# Editing a nanobody against YhbY

The target is YhbY, a ribosome assembly RNA-binding protein from Gammaproteobacteria: MELSERQKRYLRALGHRLQPVVRLGAAGASEAVVQELDRALAHHELLKVKVRAADRRQRDALLARLCEATGAALVLRIGHTALLYRPRPEDPRIKLPPP

The starting nanobody is: QVQLQESGGGLVQAGGSLRLSCAASGNISSLPLMGWYRQAPGKERELVASITSSGYRKYADSVKGRFTISRDNAKNTVYLQMNSLKPEDTAVYYCAAVSSFRGDRPVYGPEGMDYWGQGTQVTVSS

Co-folded model of the target and the binder:
């Protein structure tokens, strides 16, 4: 999924005060983690995850893997927290501005 | 262990439709990702469509608007509805599934799939 910078800014503002709803541990992108994230995205569309990884490269690789597996867009990453977005396919709750 | 069996392939004229089915021996609700791949003669196996356990769908650009993937967890089956078929859709179609996402394999590449069906031939005549 591709988001414009305008759309990312809008989503960052919406997600500013969100608390992480999924925690990703050292196990990485296990099937259970992917299914949990997939379900959370179907329910929330915009959510934060907390990522425990040994270093920045490992964290970034894990996030990229999870986004690839779920179809989510990475909107923002600060430290161990990432903001992810995936609209519901037919009735998105979040109305994005035009690109 | 999951076993996958495709059915519904065959010969069809261009513009026609086919529906492929993939019956699973295991509970497909525990599989985070399932999909359909195809392999034409002389080409590599390529992703056609995928579906997550929550129903999020992804399609190859070449089939968008013509093919629809769906799943029926009660029947333990994944479907591929193929409309407006073209001769270039001729290939062996394989059902595939992921049970784990190993970090050293592409998610949507053939190397990323843990289970494969035997394949079903689809031939689209002009």
């Amino acid at each position: 999924m591709e988001l414009s910078e305008r759309q990312k800014r809008y989503l960052r503002a919406l997600g500013h005060r969100l608390q992480p709803v999924v925690r990703l541990g050292a196990a990485g992108a296990s099937e259970a983690v992917v299914q949990e994230l997939d379900r959370a995205l179907a329910h929330h569309e915009l959510l934060k995850v907390k990522v425990r990884a040994a270093d920045r490269r490992q964290r970034d690789a894990l996030l990229a893997r999870l986004c690839e597996a779920t179809g989510a867009a990475l909107v923002l990453r600060i430290g161990h927290t990432a903001l992810l977005y995936r609209p519901r396919p037919e009735d998105p709750r979040i109305k994005l501005p035009p690109p | 262990q999951v076993q996958l069996q495709e059915s519904g392939g065959g010969l069809v004229q261009a513009g026609g439709s086919l529906r492929l089915s993939c019956a699973a021996s295991g509970n497909i609700s525990s599989l985070p990702l399932m999909g359909w791949y195809r392999q034409a003669p002389g080409k590599e196996r390529e992703l056609v469509a995928s579906i997550t356990s929550s129903g999020y769908r992804k399609y190859a650009d070449s089939v968008k608007g013509r093919f629809t993937i769906s799943r029926d967890n009660a029947k333990n089956t994944v479907y591929l509805q193929m409309n407006s078929l073209k001769p270039e859709d001729t290939a062996v179609y394989y059902c595939a599934a992921v049970s784990s996402f190993r970090g050293d394999r592409p998610v949507y590449g053939p190397e990323g799939m843990d289970y494969w069906g035997q394949g079903t031939q689809v031939t689209v005549s002009s």

Numbering runs sequentially along each chain, without an antibody scheme. The site is largely helical. The nanobody's CDR1 loop meets target E31, V34 and Q35; CDR2 meets D38, G71 and R86; and CDR3 meets A29, V34, R65, E68 and A69.

All structures and effects here come from a model's assessment of the interface, and none is measured. Each step edits the best design so far, called the reference, which changes only when edits are kept. Edited residues are always the binder's.

## 1. Y56W

In CDR2, Y56 rests against target G71 and R86. With tryptophan, the design is predicted to bind more tightly, and the edit is kept. W56 also reaches T70, so its broader ring probably covers this surface better.

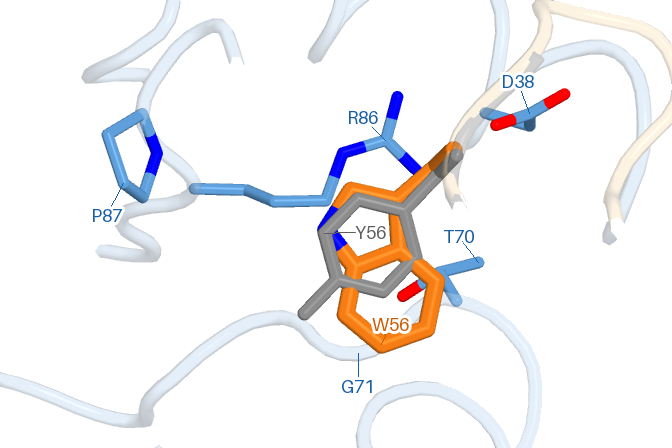
Y56W near T70, G71 and R86, with the old side chain gray, the new one orange and target residues blue. In every panel, a dashed line is a polar contact in that particular model; only those that persist from model to model count as bonds in the text.

## 2. S99V

S99 in CDR3 only grazes target E31. Predicted affinity increases, so valine joins the reference. Its contact is equally marginal and does not explain the gain.

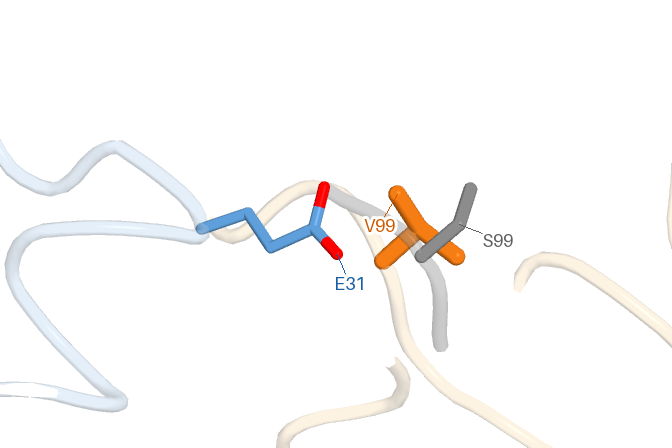
S99V beside target E31.

## 3. S54Q

S54 in CDR2 sits against target D38 and hydrogen-bonds to both D38 and R86. Predicted binding is far weaker with glutamine, and the model cannot place the binder reliably. Glutamine can hydrogen-bond too, but is probably too long for this close arrangement.

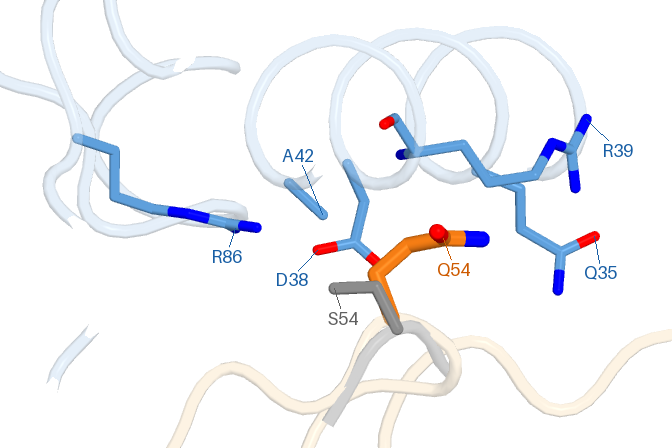
S54Q overlaid on the reference pose, near target D38 and R86.

## 4. G103K

The backbone of G103 in CDR3 hydrogen-bonds to target R65. The lysine variant scores far below the reference. K103 merely brushes R65, and binder F101 loses its backbone bond to that arginine while R102 gains one. Replacing flexible glycine may unsettle the loop in this setting.

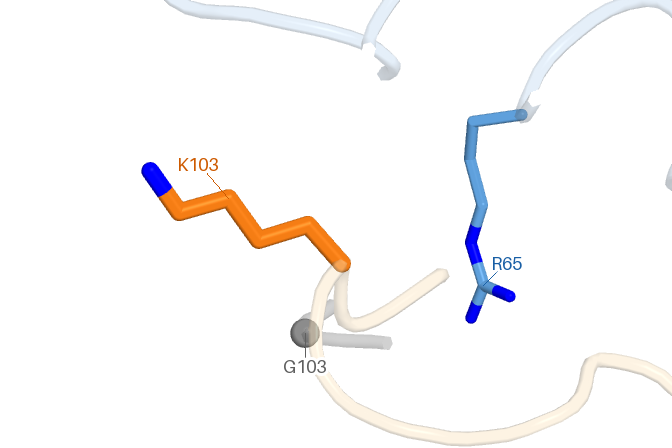
G103K beside target R65.

## 5. P32I, S53P and G103K

P32 in CDR1 lies against target E31, V34 and Q35, S53 in CDR2 hydrogen-bonds to D38, and G103 bonds to R65. Together, the edits make predicted binding stronger, and all three are kept.

I32 retains E31 and V34, P53 gives up the bonds to D38, and K103 lies against L62. Binder F101 also reaches L62 and trades its backbone bond from R65 to E31, while L31 gains one to Q35. The loops seem to settle differently, which may accommodate a lysine that was costly alone. No single edit can take the credit.

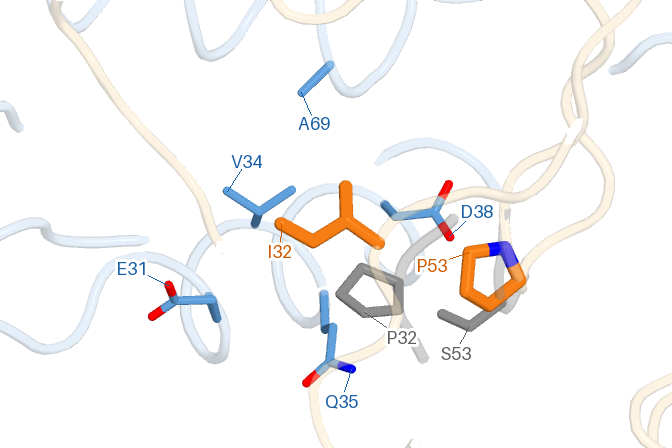
P32I and S53P near target E31, V34, Q35 and D38.

## 6. L31I

L31 in CDR1 bonds to target Q35 through its backbone. Predicted affinity decreases with isoleucine. That bond survives, but binder S30 and F101 stop packing against target E31, despite new contacts elsewhere. Branching next to the backbone may nudge the loop.

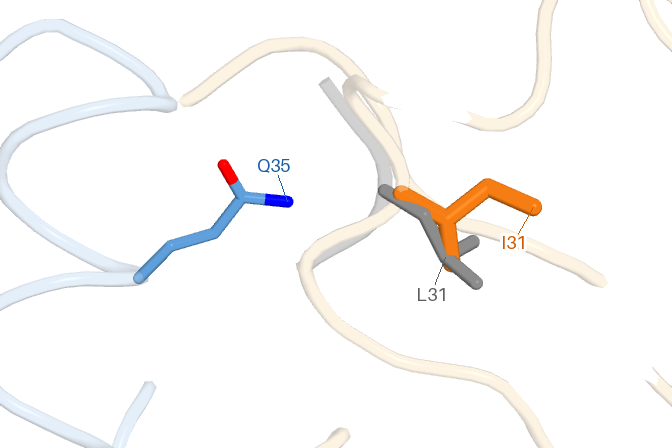
L31I beside target Q35.

## 7. S100P

S100 in CDR3 makes only glancing contact with target E31. The proline variant is much less likely to bind, by the model, which finds no dependable arrangement. Proline's ring may distort the backbone leading into binder F101.

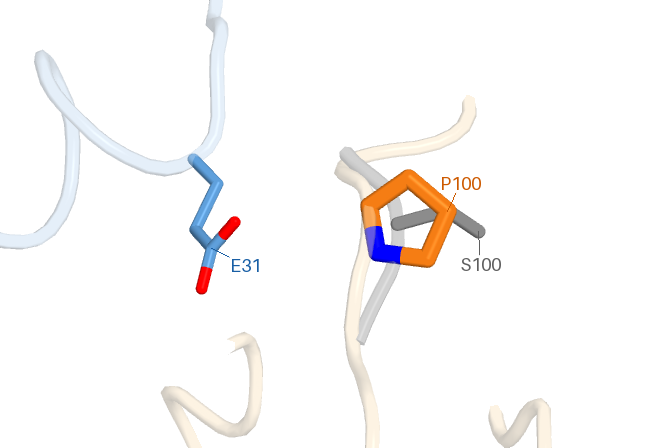
S100P beside target E31.

## 8. F101Q

F101 in CDR3 nestles among target E31, V34, L62, R65, L66 and A69, and its backbone bonds to E31. Predicted affinity decreases sharply, leaving the binder's placement uncertain. This largely hydrophobic pocket probably needs a nonpolar bulk that glutamine lacks.

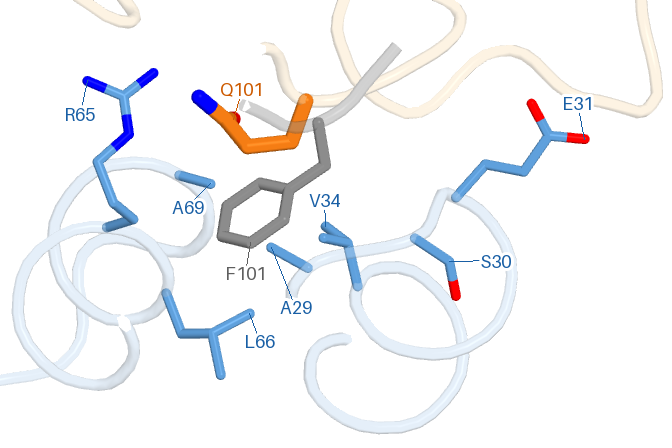
F101Q among target V34, R65, L66 and A69.

## 9. V107K

V107 in CDR3 lies against target E68 and A69, with a backbone bond to E68. The variant is predicted to bind far more weakly and has no reliable docking geometry. Lysine could in principle pair with E68, but a compact nonpolar side chain seems to fit better here.

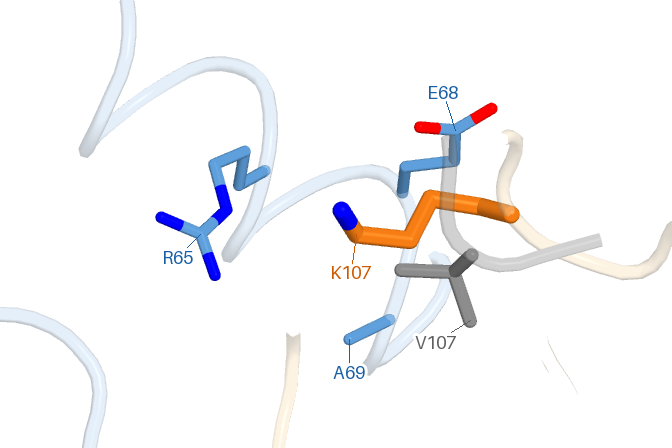
V107K near target R65, E68 and A69.

## 10. S100Y

This step returns to S100 and its light touch on target E31. Tyrosine scores well below the reference. It hardly engages E31 either, and neighbouring F101 loses its packing against target E31 and L62. Taken with proline, this suggests that a small, adaptable residue helps position F101.

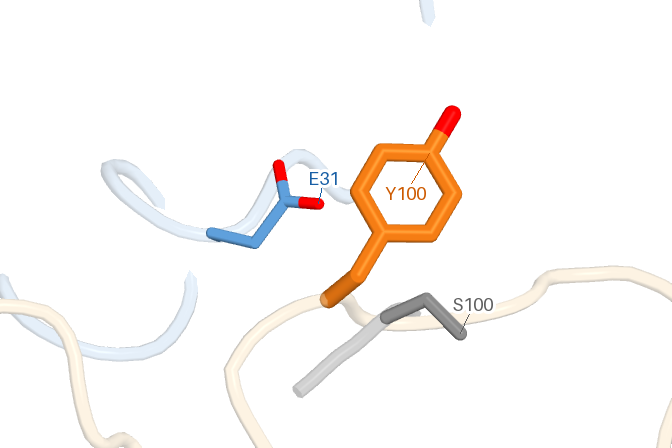
S100Y beside target E31.

## 11. W56Y, D104G and V107L

W56 covers target T70, G71 and R86, D104 in CDR3 has no lasting target contact, and V107 meets E68 and A69. Predicted binding is weaker for the combination. Y56 and L107 keep the same partners and G104 stays free, but binder F101 loses target L62. Undoing step 1 plausibly contributes, though the effects cannot be separated.

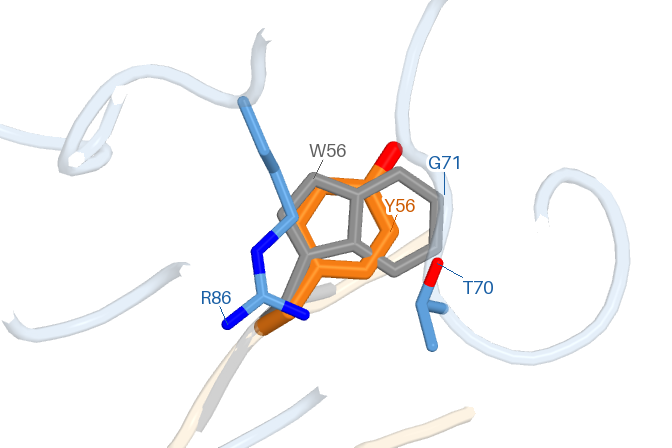
W56Y near target T70, G71 and R86.

## 12. S29P

S29 in CDR1 makes a backbone hydrogen bond to target Q35. With proline, predicted affinity decreases greatly. The bond disappears, as does the packing of binder S30 and F101 against target E31. Proline has no amide hydrogen and restricts the backbone, either of which could disrupt this edge.

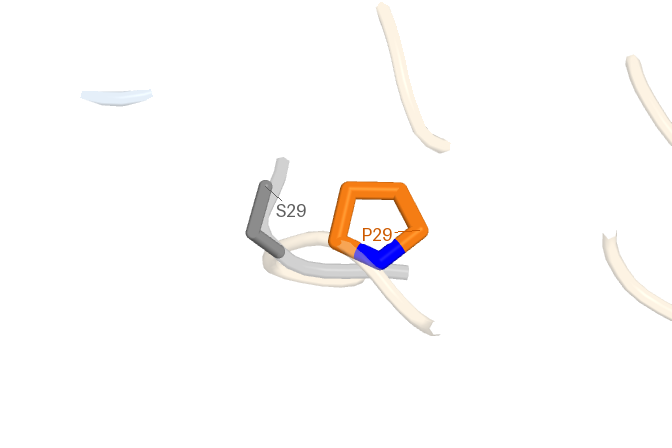
S29P, with no target residue close enough to draw.

## 13. S30N, T52Y and F101R

S30 in CDR1 rests on target E31, T52 in CDR2 hydrogen-bonds to D38, and F101 fills the hydrophobic pocket. This design is far less likely to bind, by the model, and its placement is unresolved. Burying a charged arginine is a plausible cause, but the other edits may share the blame.

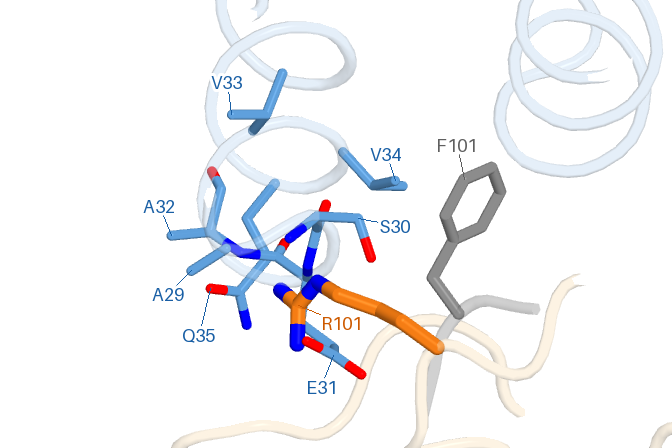
F101R overlaid on the reference pose, near target A29, E31 and V34.

## 14. S54W

S54 again bridges target D38 and R86. The tryptophan variant is predicted to bind much more weakly, with no trustworthy model of the complex. As with glutamine, the likely problem is size where a short hydroxyl side chain fits.

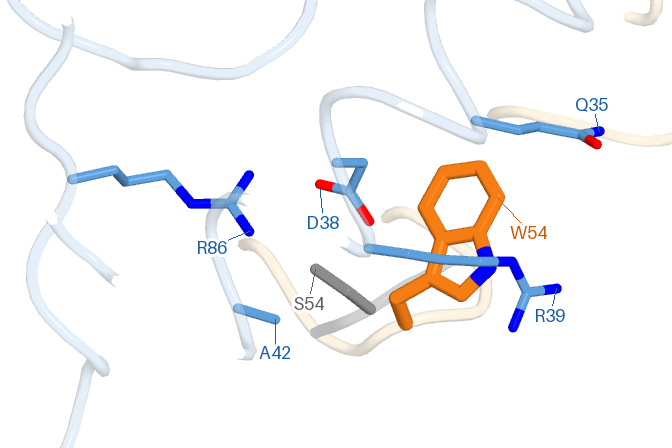
S54W near target D38, A42 and R86.

## 15. I32E, P53Y and V107Y

I32 contacts target E31 and V34, P53 skims D38, and V107 meets E68 and A69. The trio scores far below the reference and cannot be docked with confidence. The new glutamate may repel target E31, and the tyrosines may crowd the interface, but none is tested alone.

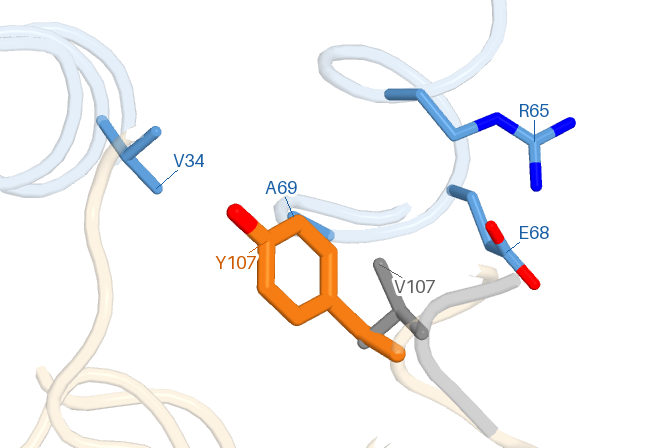
V107Y overlaid on the reference pose, near target R65, E68 and A69.

## 16. F101T

F101 occupies the pocket lined by target V34, L62, L66 and A69. Predicted binding is much weaker with threonine. T101 hydrogen-bonds to the backbone of target A29 and both bonds to and rests on R65, but leaves the pocket's lining uncovered. Polar bonds apparently cannot replace the buried ring.

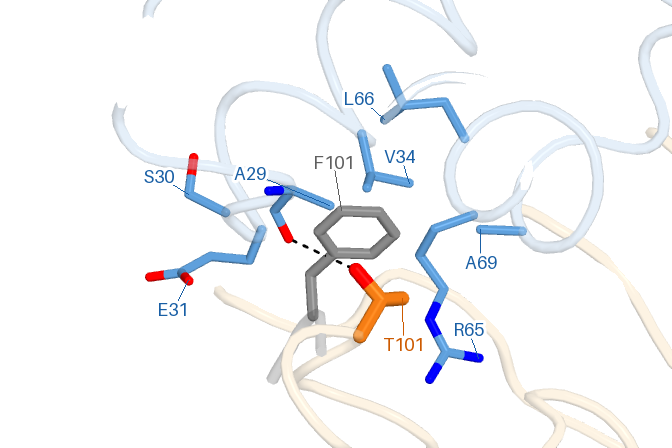
F101T among target A29, V34, R65, L66 and A69.

## 17. V98L

V98, near the base of CDR3, makes no consistent target contact. Leucine scores above the reference and is kept. It stays off the target too, but binder L33 now packs against target A69, while R105 loses its backbone bond to R65. The benefit is probably indirect, through packing within the nanobody.

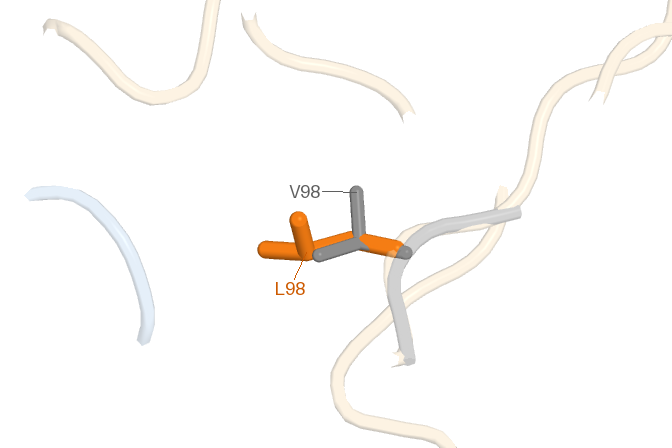
V98L, with no target residue close enough to draw.

## 18. T52N

T52 hydrogen-bonds to target D38. The asparagine variant is predicted to bind more weakly. N52 preserves the bond, but binder L33 no longer packs against A69, nor S54 against D38. Threonine's branched shape may help seat these residues.

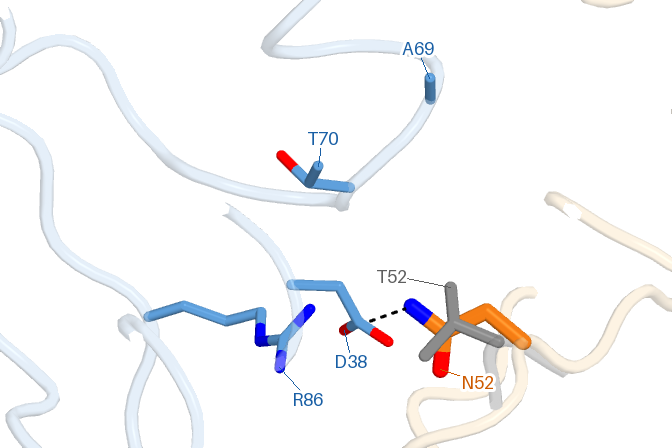
T52N near target D38, A69 and R86.

## What this target wants

The best design comes from step 17. It carries P32I, S53P, Y56W, V98L, S99V and G103K, and is predicted to bind far more tightly than the start, with a confidently modelled interface.

Its sequence is: QVQLQESGGGLVQAGGSLRLSCAASGNISSLILMGWYRQAPGKERELVASITPSGWRKYADSVKGRFTISRDNAKNTVYLQMNSLKPEDTAVYYCAALVSFRKDRPVYGPEGMDYWGQGTQVTVSS

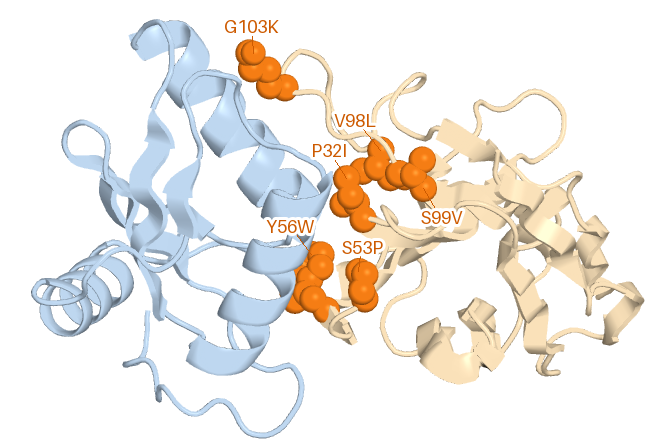
The final complex, with the target pale blue, the binder pale orange and changed side chains as orange spheres.

The predictions favor a large nonpolar ring at binder position 101, filling the pocket of target V34, L62, L66 and A69. They favor small hydroxyl side chains at 52 and 54 for target D38 and R86, and a broad aromatic at 56 over T70, G71 and R86. Compact, nonpolar V107 suits target E68 and A69. In CDR1, binder S29 and L31 hold target Q35 through their backbones, while I32 covers E31 and V34. Binder L98 and V99 help with little or no direct contact, and K103 is supported only alongside I32 and P53.

The predictions argue against polar replacements at 101, longer or bulkier side chains at 54, lysine at 107, proline at 29 or 100, and tyrosine at 100. Even modest swaps such as L31I and T52N cost predicted affinity, so keeping a hydrogen bond seems insufficient when nearby packing is lost.